Substitutions in a minibinder against methylated-DNA--protein-cysteine methyltransferase

The target is methylated-DNA--protein-cysteine methyltransferase from Actinomycetes: MTNDTHEQFAGAVLEVVDRIPPGRVMTYGDIAEYLERGGPRGVGGVMARDGAAVTWWRVVRVNGTLPAHLMVEAQTQWHHEGTPLRRGIVDVAAARWWPDAGSLTVTPGGGPPPPLGTSSP

The starting binder is: SEEERRRALAFLYRVFREVAERFQELKERYGFDEEERVIFRNIFQAQRLFIKNDPEILRRASELPEEELVEIVFLIVLIRFLRALREYRRRRQ

Co-folded model of the target and the binder:
Amino acid sequence: MTNDTHEQFAGAVLEVVDRIPPGRVMTYGDIAEYLERGGPRGVGGVMARDGAAVTWWRVVRVNGTLPAHLMVEAQTQWHHEGTPLRRGIVDVAAARWWPDAGSLTVTPGGGPPPPLGTSSP
Amino acid sequence: SEEERRRALAFLYRVFREVAERFQELKERYGFDEEERVIFRNIFQAQRLFIKNDPEILRRASELPEEELVEIVFLIVLIRFLRALREYRRRRQ
């Protein structure tokens, strides 16, 4: 019963990751907040299991790092994509990206712009 | 339908995860340098997006057995990677 729910969540996470442009990032918490589900830990679980299928280096911790075993490849990708870095770590404030919440809706006034990093732990 | 698309995407992500794992084995065996790994990732991503972003291609791909699609994608990506690798190494000379 709950397997379909977990697969739906995993798919939704990976879809968000696929929308992140080169040179930009979201945090695990940003994705969880955007989806209104799962928390940063749940997003991290999806990325650990399925992240190899997508552009996993564009999803980072709030401090701009990834688990140590991924850092060398991530730094190569960040450099190639022009991701803003400080001392080899993503400058999250400069690189942070949020899916356009108003791109589909056209609700008058749209939603307010997403908080710049203040909603991530 | 939207539900069919979600299932097709979940299937596609499983396929590409498996393809990535097979290339990890090649990377460990042959030891590609950092630029060569970027070349792989660009080709890998381009192939995924090619399938994902065309609804008819996605639907037809999702009708294949998972193992069969893994083999097809792995071969396509490998051939394109080897061609790009040969060109990259030649230009480095």

All structures and binding outcomes described here are computed predictions, and none has been measured experimentally.

The first variant changes Arg14 to Asn in helix 1 of the binder and Lys52 to Asn in helix 2. By the model, it is far less likely to bind than the starting design, which serves as the reference. Arg14 only grazes target Glu7, whereas Lys52 forms salt bridges with target Glu15 and Asp18. Losing the lysine's charge is the likelier cause, but the substitutions are not separated and the variant cannot be placed reliably on the target.

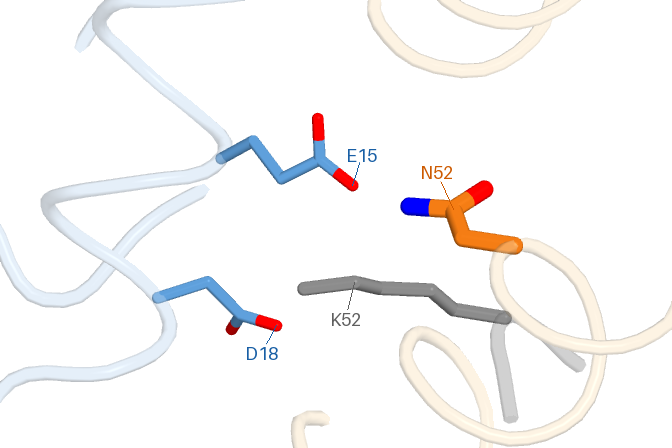
Binder Lys52 to Asn is shown beside target Glu15 and Asp18, with the old side chain gray, the new one orange and target residues blue. Only one of the repeated predictions is pictured each time, with dashes for its possible hydrogen bonds; the discussion ignores those that don't recur across predictions.

Changing Tyr13 to Met in helix 1 is predicted to impair binding. Methionine keeps the packing against target Leu14 and Val54 but loses the hydrogen bond to target Asp18. New polar contacts from binder Arg5 and Gln45 do not compensate, suggesting that position 13 benefits from a polar tip.

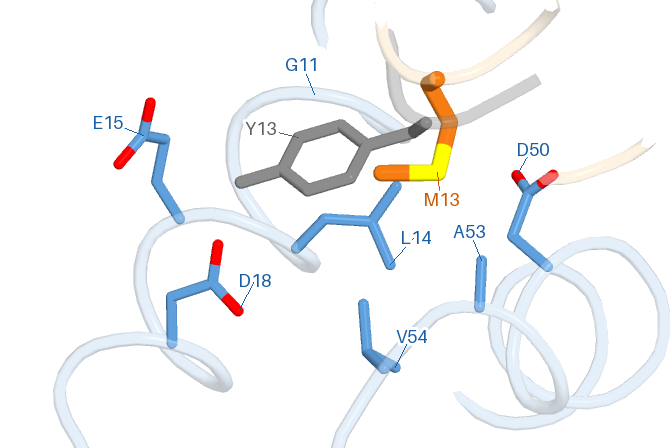
Binder Tyr13 to Met is shown with target Leu14, Asp18 and Val54.

Combining Phe16 to Ile in helix 1 with Gln45 to Ser in helix 2 is predicted to be harmful. Either residue at position 16 only brushes target Ala53, while the short serine gives up most of glutamine's packing against target Thr55. The salt bridge from binder Lys52 to target Asp18 is among the losses elsewhere, and neither substitution can be blamed alone.

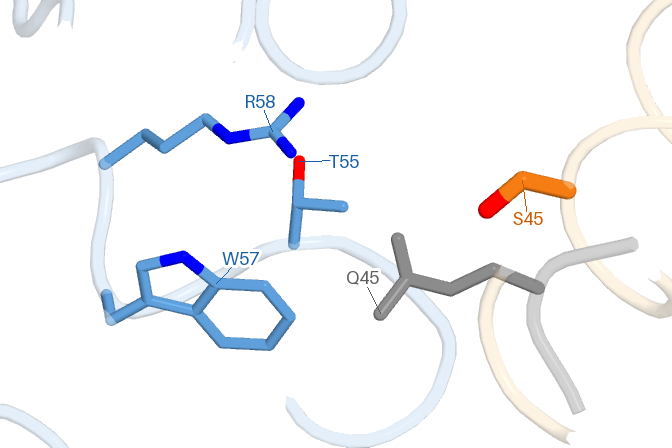
Binder Gln45 to Ser is shown with target Thr55, Trp57 and Arg58.

With Arg17 to Glu in helix 1, the modelled interface deteriorates sharply. Arg17 forms a salt bridge with target Asp50, and the variant has no dependable bound arrangement. Reversing the charge probably turns that attraction into repulsion.

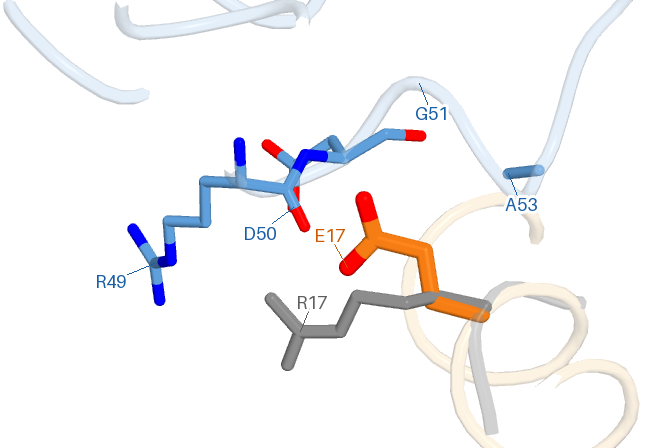
Binder Arg17 to Glu is overlaid on the reference pose near target Arg49 and Asp50.

A variant carrying Arg41 to Trp and Lys52 to Tyr, both in helix 2, is less likely to bind, by the model. Tryptophan lies against target Trp56, Trp57 and Gln77, but lacks arginine's hydrogen bond to the target Ala52 backbone and its salt bridge with Glu73. Tyrosine scarcely reaches the acidic pair that Lys52 engages. The added packing apparently cannot repay these polar losses.

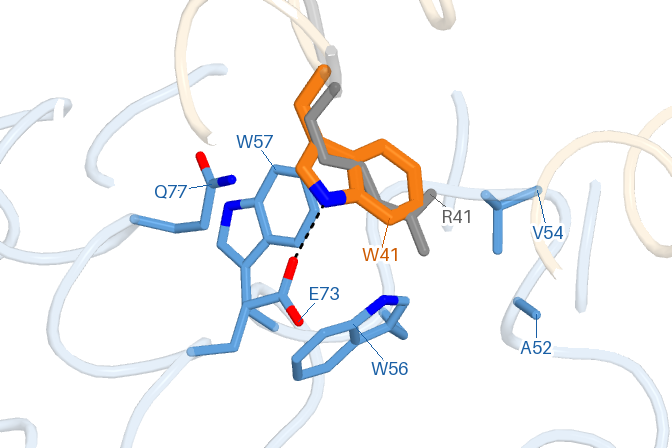
Binder Arg41 to Trp is shown with target Ala52, Trp56, Trp57, Glu73 and Gln77.

The substitution Glu34 to Val in helix 2 is predicted to improve binding, and this variant becomes the reference. A hydrogen bond to target Thr76 gives way to packing against target Val72, Glu73 and Thr76, while binder Arg37 gains a salt bridge with that glutamate. Valine may help both by covering this helical surface and by removing a negative charge beside an acidic residue.

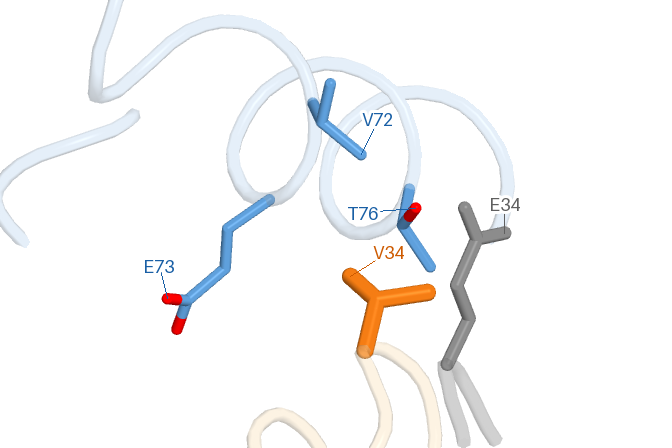
Binder Glu34 to Val is shown with target Val72, Glu73 and Thr76.

Together, Glu35 to Asp, Arg41 to Gln and Arg48 to Phe, all in helix 2, are predicted to be very damaging. The shorter Asp35 loses a hydrogen bond to target His80. Gln41 loses the salt bridge with target Glu73, although it hydrogen bonds to target Ala52, Val54 and Trp56. Phe48 still rests on target Ala53 but forfeits arginine's hydrogen bond to that backbone and its salt bridge with target Asp18. This variant cannot show which loss matters most.

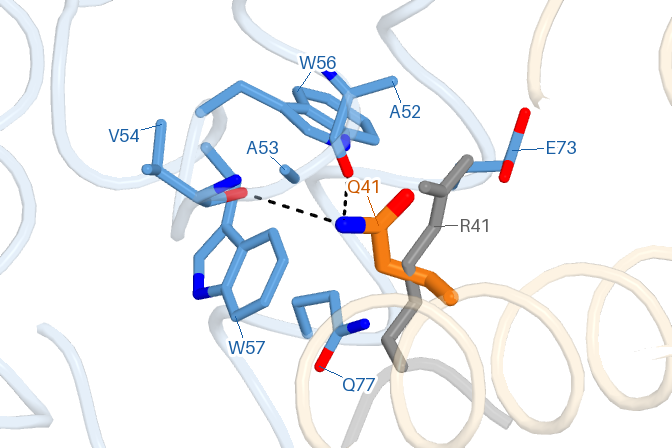
Binder Arg41 to Gln is shown with target Ala52, Val54, Trp56, Trp57 and Glu73.

Changing Val38 to Asn in helix 2 is predicted to impair binding severely. Valine sits against target Thr76 and Gln77, and with asparagine no trustworthy complex emerges. A polar amide is probably costly to bury where the compact nonpolar side chain fits.

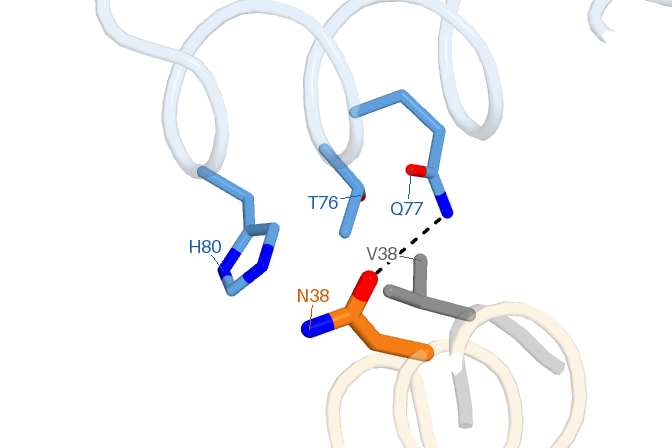
Binder Val38 to Asn is shown with target Thr76, Gln77 and His80.

The pair Arg41 to Gln and Gln45 to Asn is predicted to be harmless but brings no clear gain, so the reference stands. Gln41 retains only the packing against target Trp57, and Asn45 loosens the contact with target Thr55. The polar contacts of Arg41 thus appear dispensable here.

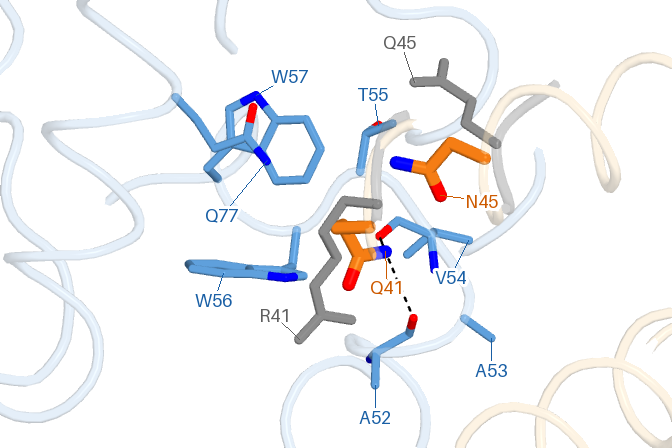
Binder Arg41 to Gln and Gln45 to Asn are shown with target Val54, Thr55 and Trp57.

When Arg41 to Gln is paired with Phe44 to Leu, also in helix 2, the modelled interface improves, and both substitutions enter the reference. Gln41 again keeps only the contact with target Trp57, and leucine, like phenylalanine, makes marginal contact around target Ala52. Binder Arg14 gains a salt bridge with target Glu7, but the contacts at the substituted positions do not explain the gain.

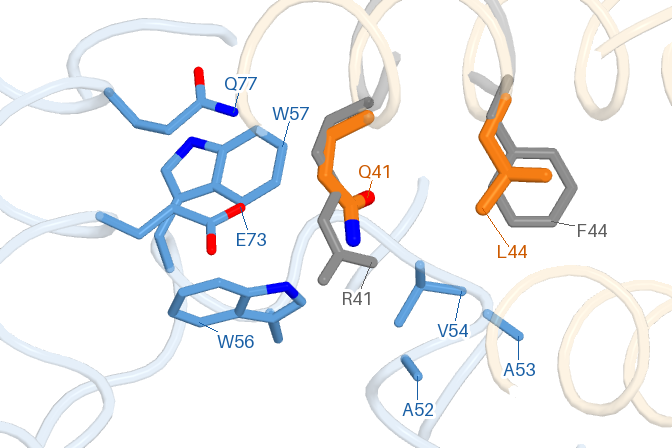
Binder Arg41 to Gln and Phe44 to Leu are shown with target Ala52, Ala53, Trp56 and Trp57.

Changing Tyr13 to Arg is predicted to be advantageous, and the substitution is carried forward. Tyrosine's hydrogen bonds to target Glu15 and Asp18 are exchanged for a salt bridge and a backbone hydrogen bond with target Glu7, while arginine lies along target Leu14 and Asp50. Binder Gln41 also gains hydrogen bonds to the backbone of target Ala52 and Val54. Unlike methionine, arginine combines a long stem with a charged tip, which plausibly suits a leucine surrounded by acidic residues.

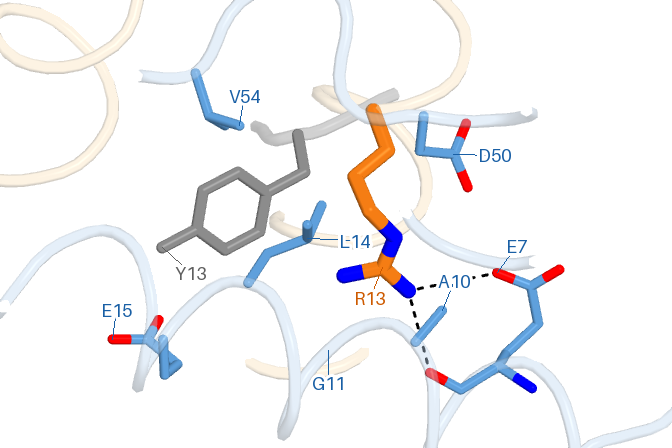
Binder Tyr13 to Arg is shown with target Glu7, Leu14, Glu15 and Asp50.

With Arg14 to Ile in helix 1 and Leu49 to Arg in helix 2, predicted binding is essentially unchanged, and neither is kept. Position 14 has no persistent target contact before or after. Arg49 turns a glancing contact with target Asp18 into a salt bridge and a backbone hydrogen bond. Its closeness to the positive target Arg58, and the loss of the hydrogen bond from binder Arg48 to target Ala53, may cancel that benefit.

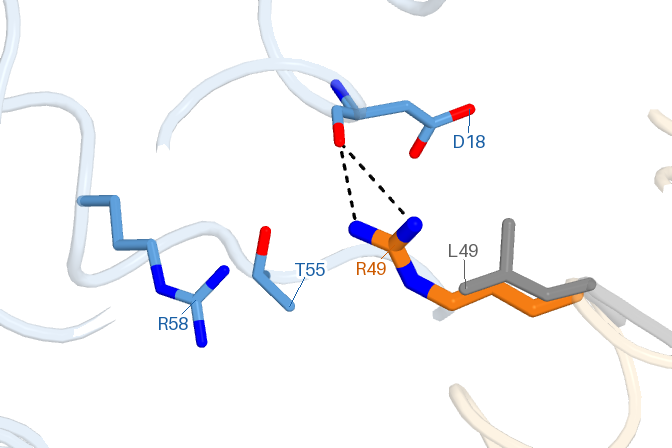
Binder Leu49 to Arg is shown with target Asp18, Thr55 and Arg58.

The combination of Gln45 to Val and Phe50 to Glu in helix 2 with Ser62 to Ala in helix 3 is predicted to be helpful and becomes the reference. Packing at position 45 shifts from target Val54 and Thr55 to Ala53 and Val54, a nonpolar match for valine. Binder Gln41 and Leu49 also settle against target Trp56 and Asp18, respectively. Positions 50 and 62 make no lasting target contact, so valine is a plausible contributor, although its effect is not isolated.

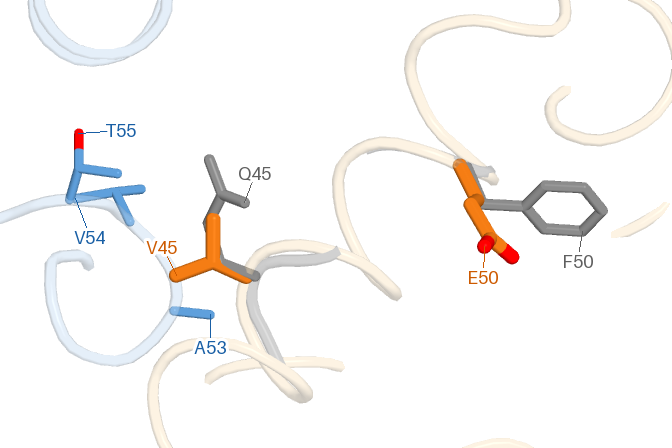
Binder Gln45 to Val and Phe50 to Glu are shown with target Ala53, Val54 and Thr55.

The substitution Arg17 to Lys is predicted to be tolerated, without a gain, and is not adopted. Lysine hydrogen bonds to the backbone of target Arg49 instead of bridging to target Asp50. Set beside the glutamate result, this suggests that the charge at position 17 matters more than the particular salt bridge.

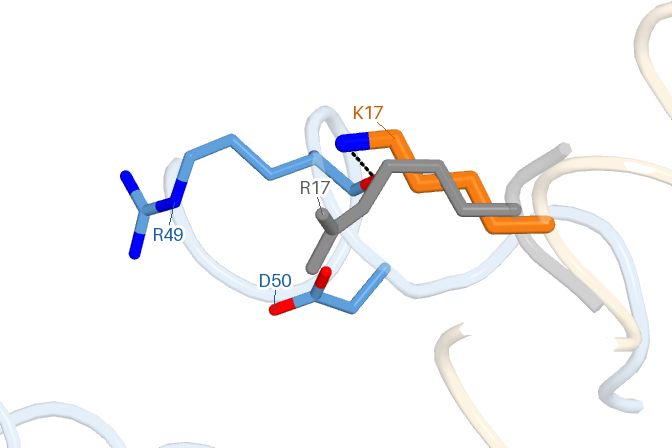
Binder Arg17 to Lys is shown with target Arg49 and Asp50.

Changing Arg48 to Tyr makes the design less likely to bind, by the model. The ring keeps contact with target Ala53 but loses the hydrogen bond to its backbone, the packing against target Val54 and the salt bridge with target Asp18. A neutral aromatic side chain seems unable to link this loop to the acidic helix as arginine does.

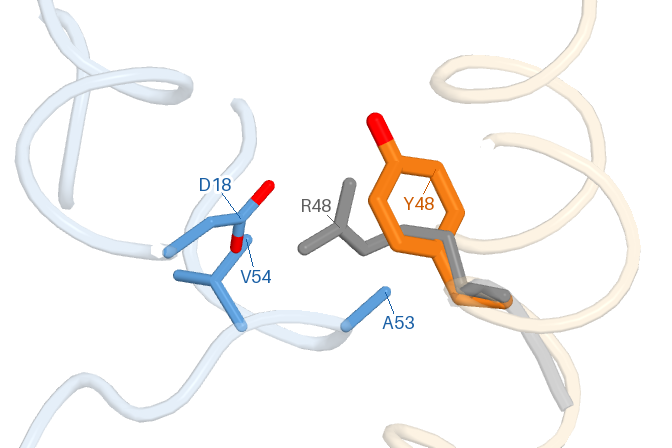
Binder Arg48 to Tyr is shown with target Asp18, Ala53 and Val54.

With Arg48 to Phe, plus Leu75 to Glu and Arg83 to Pro in helix 4, the modelled interface deteriorates greatly. Phenylalanine, like tyrosine, retains only the packing against target Ala53. Neither helix 4 position is in regular contact with the target, but a helical proline and a charge in place of leucine could destabilize the binder's fold.

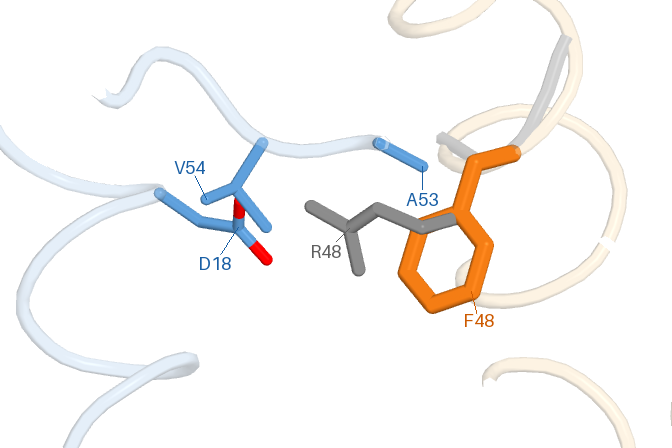
Binder Arg48 to Phe is shown with target Asp18, Ala53 and Val54.

The best design overall carries Tyr13 to Arg, Glu34 to Val, Arg41 to Gln, Phe44 to Leu, Gln45 to Val, Phe50 to Glu and Ser62 to Ala. By the model, it is far more likely to bind than the starting design, and its interface is predicted with confidence.

Its sequence is: SEEERRRALAFLRRVFREVAERFQELKERYGFDVEERVIFQNILVAQRLEIKNDPEILRRAAELPEEELVEIVFLIVLIRFLRALREYRRRRQ

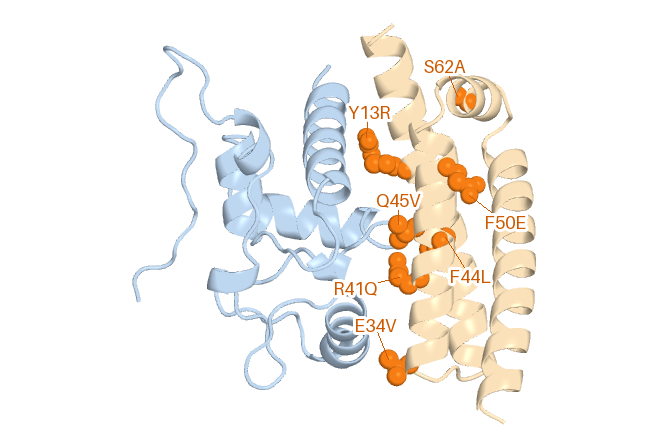
The whole final complex is shown with the target pale blue, the binder pale orange and the side chains that differ from the start as orange spheres.

Against this target, the predictions favor long, positive binder side chains facing the acidic residues: Arg13 at target Glu7, arginine or lysine at position 17 near target Asp50, Arg48 at target Asp18, and Lys52 at target Glu15 and Asp18. They favor compact nonpolar residues at binder positions 34 and 38, against the target helix bearing Val72, Thr76 and Gln77. Along the target stretch from Ala52 to Trp57, the preferred design offers hydrogen bonds from Gln41 and aliphatic packing from Leu44 and Val45, although these positions, like 52, are tested only in combinations.

The predictions disfavor a negative charge at binder position 17, asparagine at 38, methionine at 13 and aromatic rings at 48. Both variants that remove Lys52 also fare poorly. An extra salt bridge beside a like charge, as at position 49, brings no evident predicted benefit.